Mutations in a minibinder modelled against UPF0102 protein A2365_01075

A loop tryptophan with a lysine beside it is the most distinctive residue of the site considered here, on the UPF0102 protein A2365_01075 from the Parcubacteria group. The site also takes in a helix bearing arginines and phenylalanines, and the loop that follows it. Every structure and effect described below is computed from a model of the interface, and none is measured.

Target sequence: MDGKKKKNNKKLGKIGEEMAEDFLKKKGYDVVDRNFRTKWGEIDLVCRKKDVIIFVEVKTRIGEKFGLPEDAFNKDKMFRLRRNADAYMAFNAKQFSSYKIEGVCIVMDERELDRARRIDHYEDLN

Starting binder sequence: EVILELLSAPPYDDDNMTPEQYKEYDRDFKETMKEVIKEARKAGEIGEYSEWYKEIEKEFLEEEQ

In silico complex, binder last:
Amino acid sequence: MDGKKKKNNKKLGKIGEEMAEDFLKKKGYDVVDRNFRTKWGEIDLVCRKKDVIIFVEVKTRIGEKFGLPEDAFNKDKMFRLRRNADAYMAFNAKQFSSYKIEGVCIVMDERELDRARRIDHYEDLN
Amino acid sequence: EVILELLSAPPYDDDNMTPEQYKEYDRDFKETMKEVIKEARKAGEIGEYSEWYKEIEKEFLEEEQ
Repeated sequence: MDGKKKKNNKKLGKIGEEMAEDFLKKKGYDVVDRNFRTKWGEIDLVCRKKDVIIFVEVKTRIGEKFGLPEDAFNKDKMFRLRRNADAYMAFNAKQFSSYKIEGVCIVMDERELDRARRIDHYEDLN
Repeated sequence: EVILELLSAPPYDDDNMTPEQYKEYDRDFKETMKEVIKEARKAGEIGEYSEWYKEIEKEFLEEEQ
């Protein structure tokens, strides 16, 4: 019965990304790429809305814990995300004039780990 | 071809980067982007309407001699 106690949360991260994708689609975002990786970093979701490419970092957390908002997107992570966004534009989106960087935090229900208690959307991380 | 080589290169380890590795990371990025922009300009792929390209060109290509 030991295997049932292990909480391997690789599935949780995947569920969180799917929830973020659905959330963004309902807000009119078109998700055009997922898990874009270069040697400079990774981008969880690449979206488009009108003439703008939107890069989205997704974080998944369990329960409402103190201190969470300021840990979501630190300065070093944003620096690397911006560099990888520049790379994406150079490789795949030369025709687009601008991009934005946004964040989505999926706060999962402690009792039902496939159900979000809250979804926070940060639309101004540039 | 430069783009394919960049996508196949080993990634930097996000969790363990030292300040020295961050400096190398950013230098490598800037040097690589200079080459990508030069290739795109030669191929006629950079348009006047791409604001992000203009900002990158200003930052990186001003150091070109």

The binder has 65 residues and three helices. Each variant is compared with the parent sequence, the most favored design up to that point. Mutations always refer to the binder.

L7M/Y12K, in helix 1 and the loop after it, leaves the predicted binding essentially unchanged. Binder L7 only grazes the target, whereas Y12 rests against target K39 and W40, and neither replacement keeps a persistent contact. Binder P10 moves against W40, which may compensate for the missing ring. The parent sequence is kept.

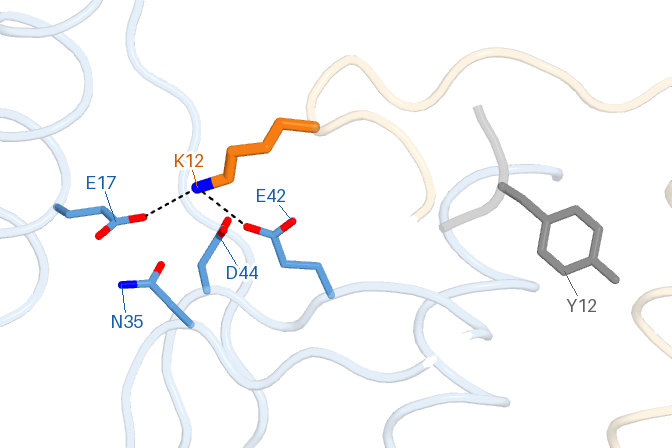
Y12K near target E17, N35, E42 and D44, with the old binder overlaid on the new pose, the old side chain in gray, the new one in orange and target residues in blue. Only one of the repeated predictions is pictured each time, with dashes for its possible hydrogen bonds; the text follows the consensus of the predictions, so the two can differ.

L6Q/Y25F/F29K, spanning helices 1 and 2, is disfavored by the calculation. In the parent sequence all three residues touch target W40, and Y25 also hydrogen bonds to its backbone. The variant cannot be placed reliably, so its contacts are unknown. It plausibly suffers from losing both nonpolar cover for the tryptophan and the tyrosine hydroxyl, while bringing a lysine near target R83. It is set aside.

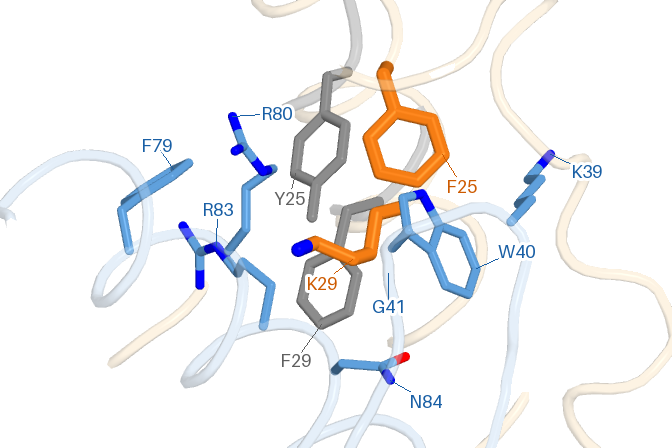
Y25F and F29K overlaid on the earlier pose, with target K39, W40, F79, R80 and R83.

S8T/D14V/A40L is expected to be a stronger binder. Position 8, in helix 1, makes no lasting contact with either side chain. In the first loop, V14 gives up the aspartate's salt bridge to target R80 but still lies against that arginine and hydrogen bonds to it through the backbone. In helix 2, L40 meets target A90, where the alanine touched K94. Binder W52 gains a hydrogen bond to target D86, and the salt bridge from binder E45 to K94 drops out. Added nonpolar contact may explain the gain, although no mutation is isolated. This variant becomes the parent sequence.

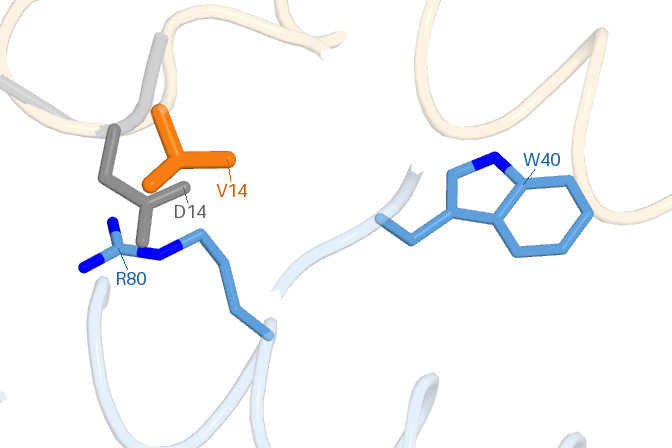
D14V with target W40 and R80.

The calculation favors Y22F/Y25W, a pair of aromatic exchanges in helix 2. F22 stays against target F79 and R80 but loses the tyrosine's hydrogen bond to R80 and its contact with D76. W25 preserves the hydrogen bond to the target W40 backbone, presumably through its ring NH, and reaches R83 as well as W40, F79 and R80. A broad ring that can also donate a hydrogen bond seems well suited to this cluster of aromatics and arginines. Both mutations are carried forward.

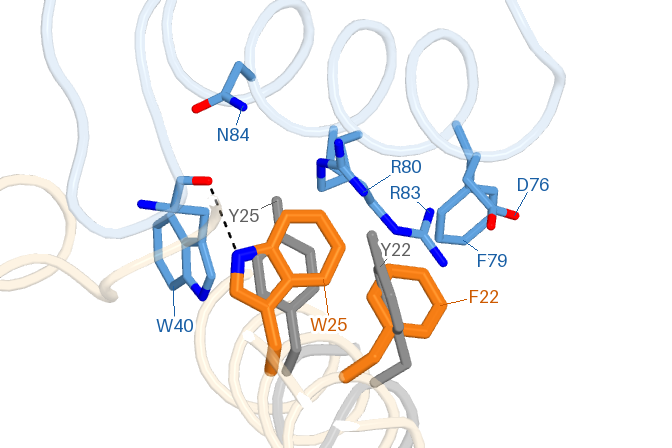
Y25W and Y22F among target W40, D76, F79, R80 and R83.

With D26W/L40I/E59K, the model expects a much weaker binder. In the parent sequence, D26 in helix 2 and E59 in helix 3 each form a salt bridge to target R83, while L40 lightly brushes target A90 and A93. No dependable pose emerges for the variant. Removing both acidic partners of R83 and putting a positive charge in place of one is a likely cause, though L40I may contribute. The parent sequence stands.

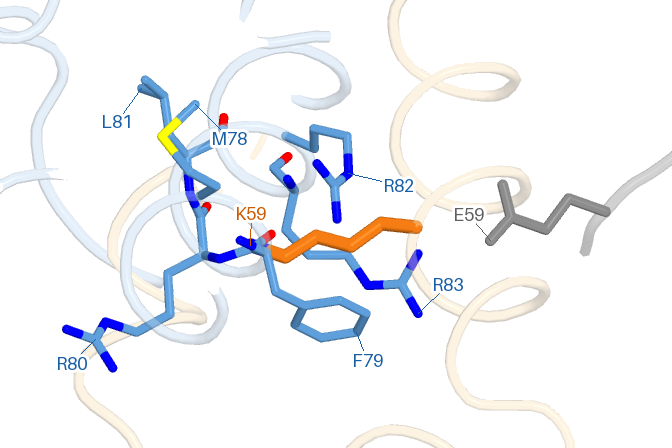
E59K overlaid on the earlier pose, with target F79, R80, R82 and R83.

L4H/S50Q is favored by the calculation. In helix 1, H4 gives up the leucine's contact with target F91. In the loop before helix 3, S50 hardly reaches target F96 and S97, whereas the longer Q50 hydrogen bonds to the backbone of Q95. Binder Y49 adds a backbone hydrogen bond to target S97, and L40 settles against A90 and K94. Closer pairing with this target loop probably accounts for the gain, and both mutations enter the parent sequence.

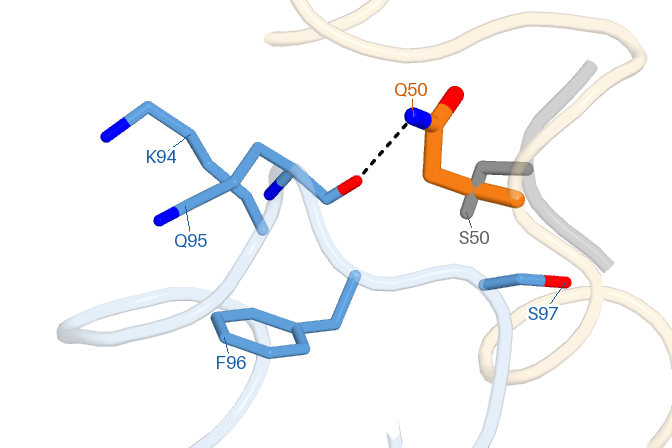
S50Q beside target K94, Q95, F96 and S97.

The single mutation E45K, in the loop after helix 2, is strongly disfavored. Binder E45 lies along target K94 and at this stage forms a salt bridge with it, but K45 scarcely touches it. The contacts of binder L40 with K94 and of Y49 with target S97 also disappear, suggesting that repulsion between the lysines unsettles the neighboring interface. The glutamate stays.

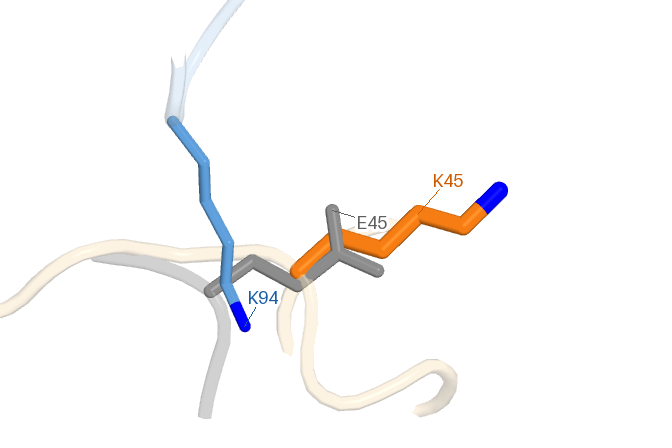
E45K and target K94.

L40V/E59R is expected to be a far weaker binder. The shorter V40 only skims target A90 and A93 and no longer reaches K94. R59 trades the salt bridge with target R83 for one with D86. Meanwhile, binder residues 49 to 51 lose their hydrogen bonds to target Q95 and S97. The new ion pair evidently does not offset these losses, but either mutation could be responsible, and neither is kept.

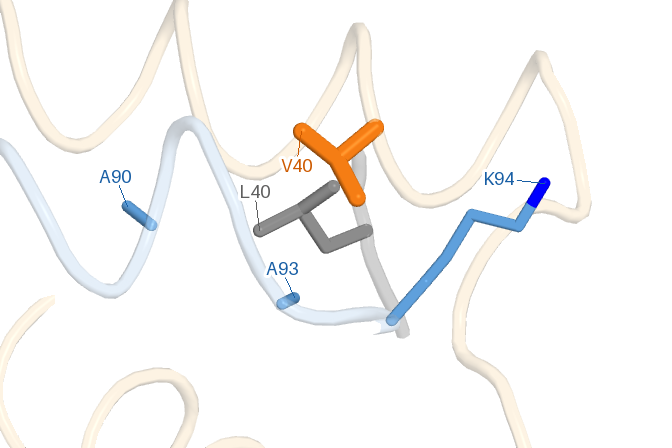
L40V with target A90, A93 and K94.

For I56L, in helix 3, the prediction is a weaker binder. The isoleucine makes only glancing contact with target R83 and D86, and the leucine with D86 alone. Binder Y49, Q50 and W52 lose hydrogen bonds to the target loop from K94 to S97, an effect that the small local change does not readily explain. I56 is retained.

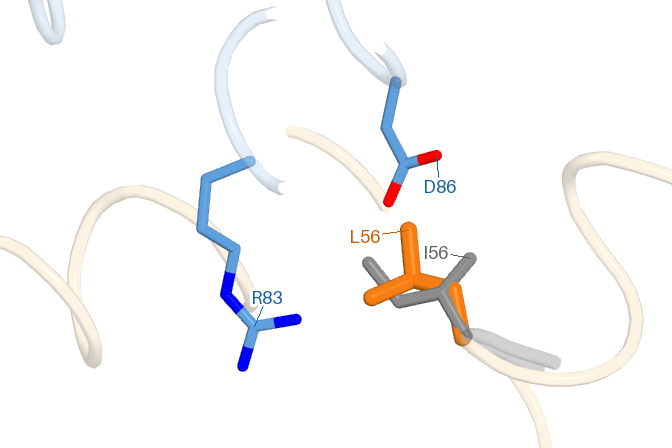
I56L near target R83 and D86.

E1S, at the amino terminus, is favored by the calculation. Neither side chain engages the target consistently, and no contact is gained or lost elsewhere, so the contacts offer no explanation. The mutation joins the parent sequence.

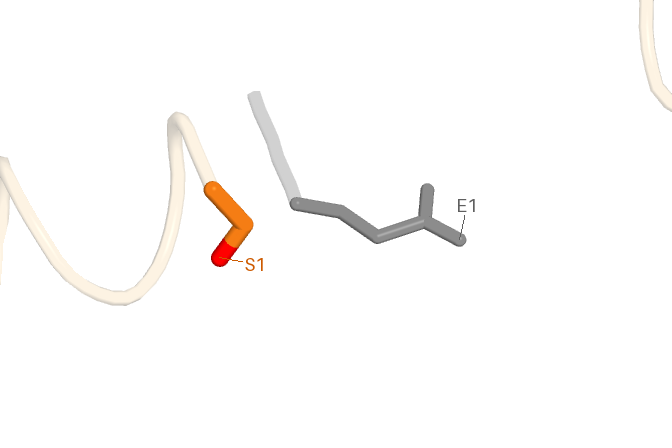
E1S, with no target residue close enough to be drawn.

Introduced into this updated parent sequence, E45K is expected to give a much weaker binder. K45 does lie against target K94 this time, but the salt bridge is gone, and binder L40 and Y49 again lose their contacts with K94 and S97. Touching the target lysine appears to be no substitute for complementing its charge. The mutation is dropped.

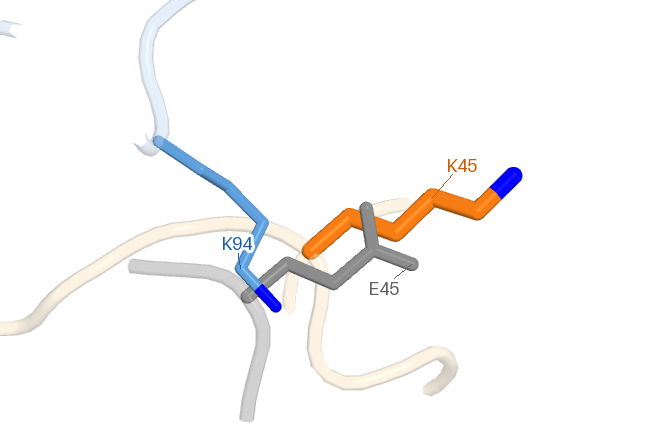
E45K in the updated binder, with target K94.

D15V/K30L/E45Q is heavily disfavored by the calculation. In the parent sequence, the loop residues D15 and E45 form salt bridges with target R80 and K94 respectively, while K30 in helix 2 sits close to the like charge of target R83. The variant has no trustworthy pose. Any relief from removing K30 is presumably outweighed by the loss of the two acids, although the effects cannot be separated. None of the mutations is adopted.

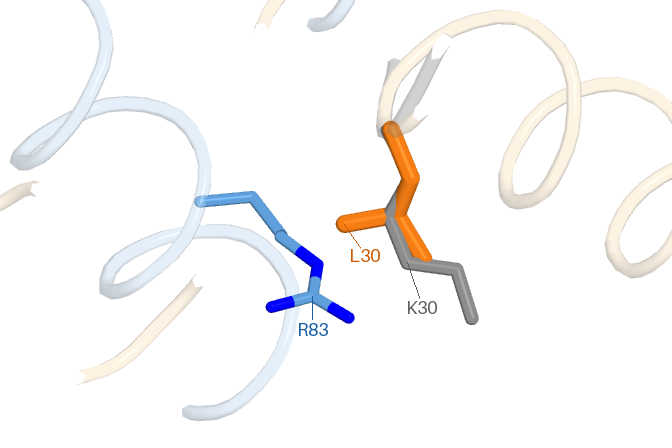
K30L overlaid on the earlier pose, with target R83.

A far weaker binder is predicted for W25F/Q50E. F25 keeps contact with target W40 but loses F79, R80 and R83, and its ring cannot hydrogen bond to the W40 backbone. E50 likewise lacks the donor that glutamine offers the target Q95 backbone, and makes no lasting contact. The backbone pairing of binder E51 with target S97 is also lost. Both ends of the site thus appear to loosen, and the parent sequence is unchanged.

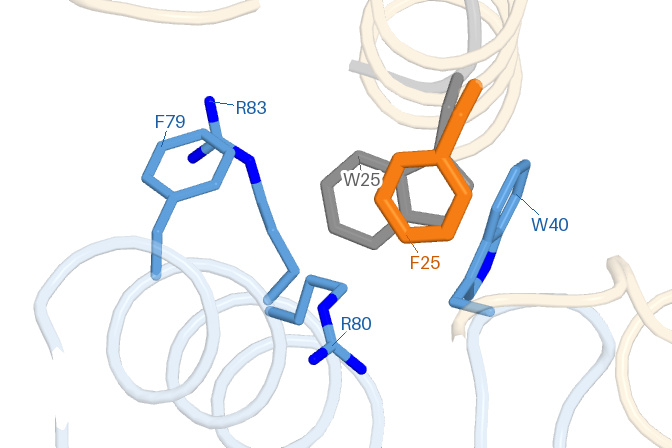
W25F with target W40, F79, R80 and R83.

L6K/A9S/G47D, in helix 1 and the two connecting loops, is expected to be a stronger binder. The new side chains themselves touch little. K6 gives up the leucine's contacts with target W40 and F91 and only brushes K39 and W40, S9 has a fainter contact with K39 than the alanine, and D47 just reaches target K94, which the glycine did not. However, binder L7 now forms a backbone hydrogen bond with the K39 backbone, and H4 both touches F91 and hydrogen bonds to its backbone. The gain may come from this reseating of helix 1, perhaps helped by another acid near K94. All three mutations are carried forward.

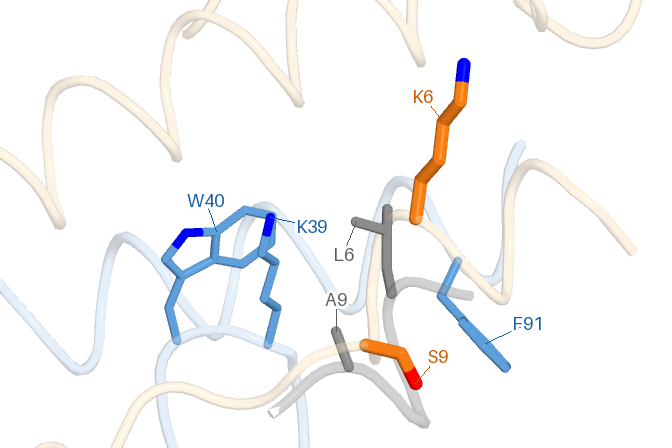
L6K and A9S near target K39, W40 and F91.

The calculation is about neutral toward E51K/I56L, both in helix 3. K51 keeps the backbone pairing with target S97, which needs no particular side chain, but loses a further hydrogen bond to S97 and the contact with S98. L56 rests against target D86 as the isoleucine does. The earlier penalty for I56L may therefore depend on context or be masked by E51K. The parent sequence is kept.

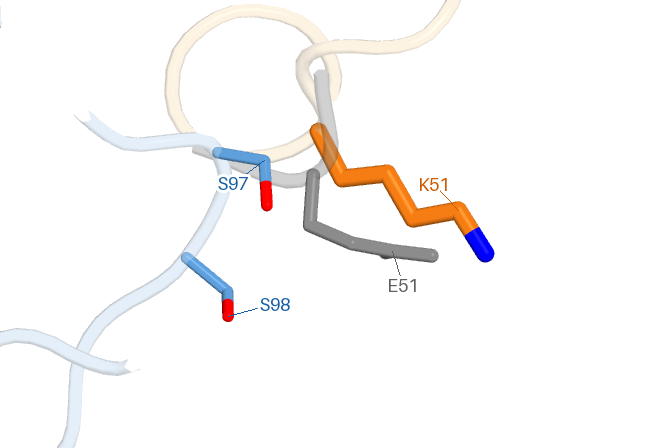
E51K beside target S97 and S98.

E45K/I46L, in the loop after helix 2, is strongly disfavored. In the parent sequence E45 lies against target K94, now without a salt bridge, and I46 grazes the same lysine. Neither replacement holds a contact, and binder H4, T8 and M33 lose interactions with target F91 and A90. Together with the single E45K variants, this points to a cost of positive charge near K94 beyond the loss of one ion pair. The variant is not taken up.

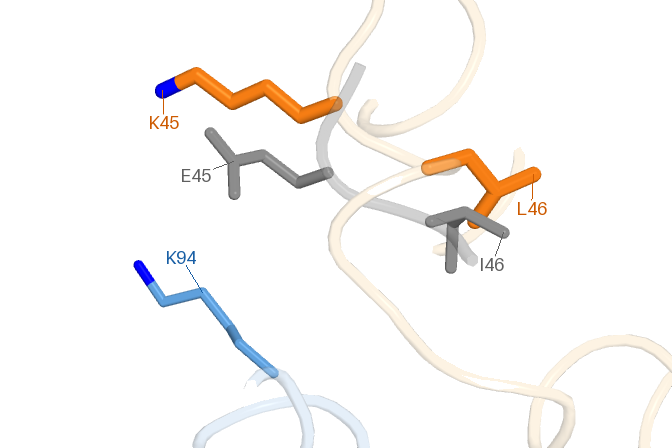
E45K and I46L with target K94.

The most favored design overall carries E1S/L4H/L6K/S8T/A9S/D14V/Y22F/Y25W/A40L/G47D/S50Q. Its interface is modelled with confidence, and it is expected to be a much stronger binder than the starting design.

Final binder sequence: SVIHEKLTSPPYDVDNMTPEQFKEWDRDFKETMKEVIKELRKAGEIDEYQEWYKEIEKEFLEEEQ

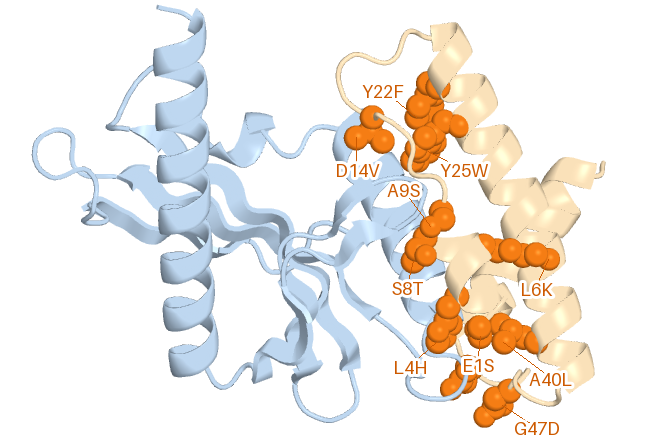
The final complex, with the target in pale blue, the binder in pale orange and side chains that differ from the start as orange spheres.

The predictions favor a binder that surrounds target W40 with aromatic and nonpolar groups, here L7, Y12, W25, F29 and T32, although Y12 appears replaceable. Binder position 25 is best served by a large ring with a hydrogen bond donor, which links the W40 backbone to target F79, R80 and R83, with F22 alongside. Further along the target helix, binder M33, L40 and W52 provide nonpolar cover from A87 to A93, and H4 and T8 meet F91. The target loop from K94 to S97 is held largely through its backbone, by the neutral amide of binder Q50 and the main chain of E51 and W52.

The favored designs also answer the site's positive charges with acids: binder D26 and E59 at target R83, D28 at K39, and E45 beside K94. The clearest substitution to avoid is lysine at binder position 45. Phenylalanine at 25, glutamate at 50, a basic residue at 59 and valine or isoleucine at 40 also occur only in disfavored variants, but always with other mutations, so their individual costs remain uncertain.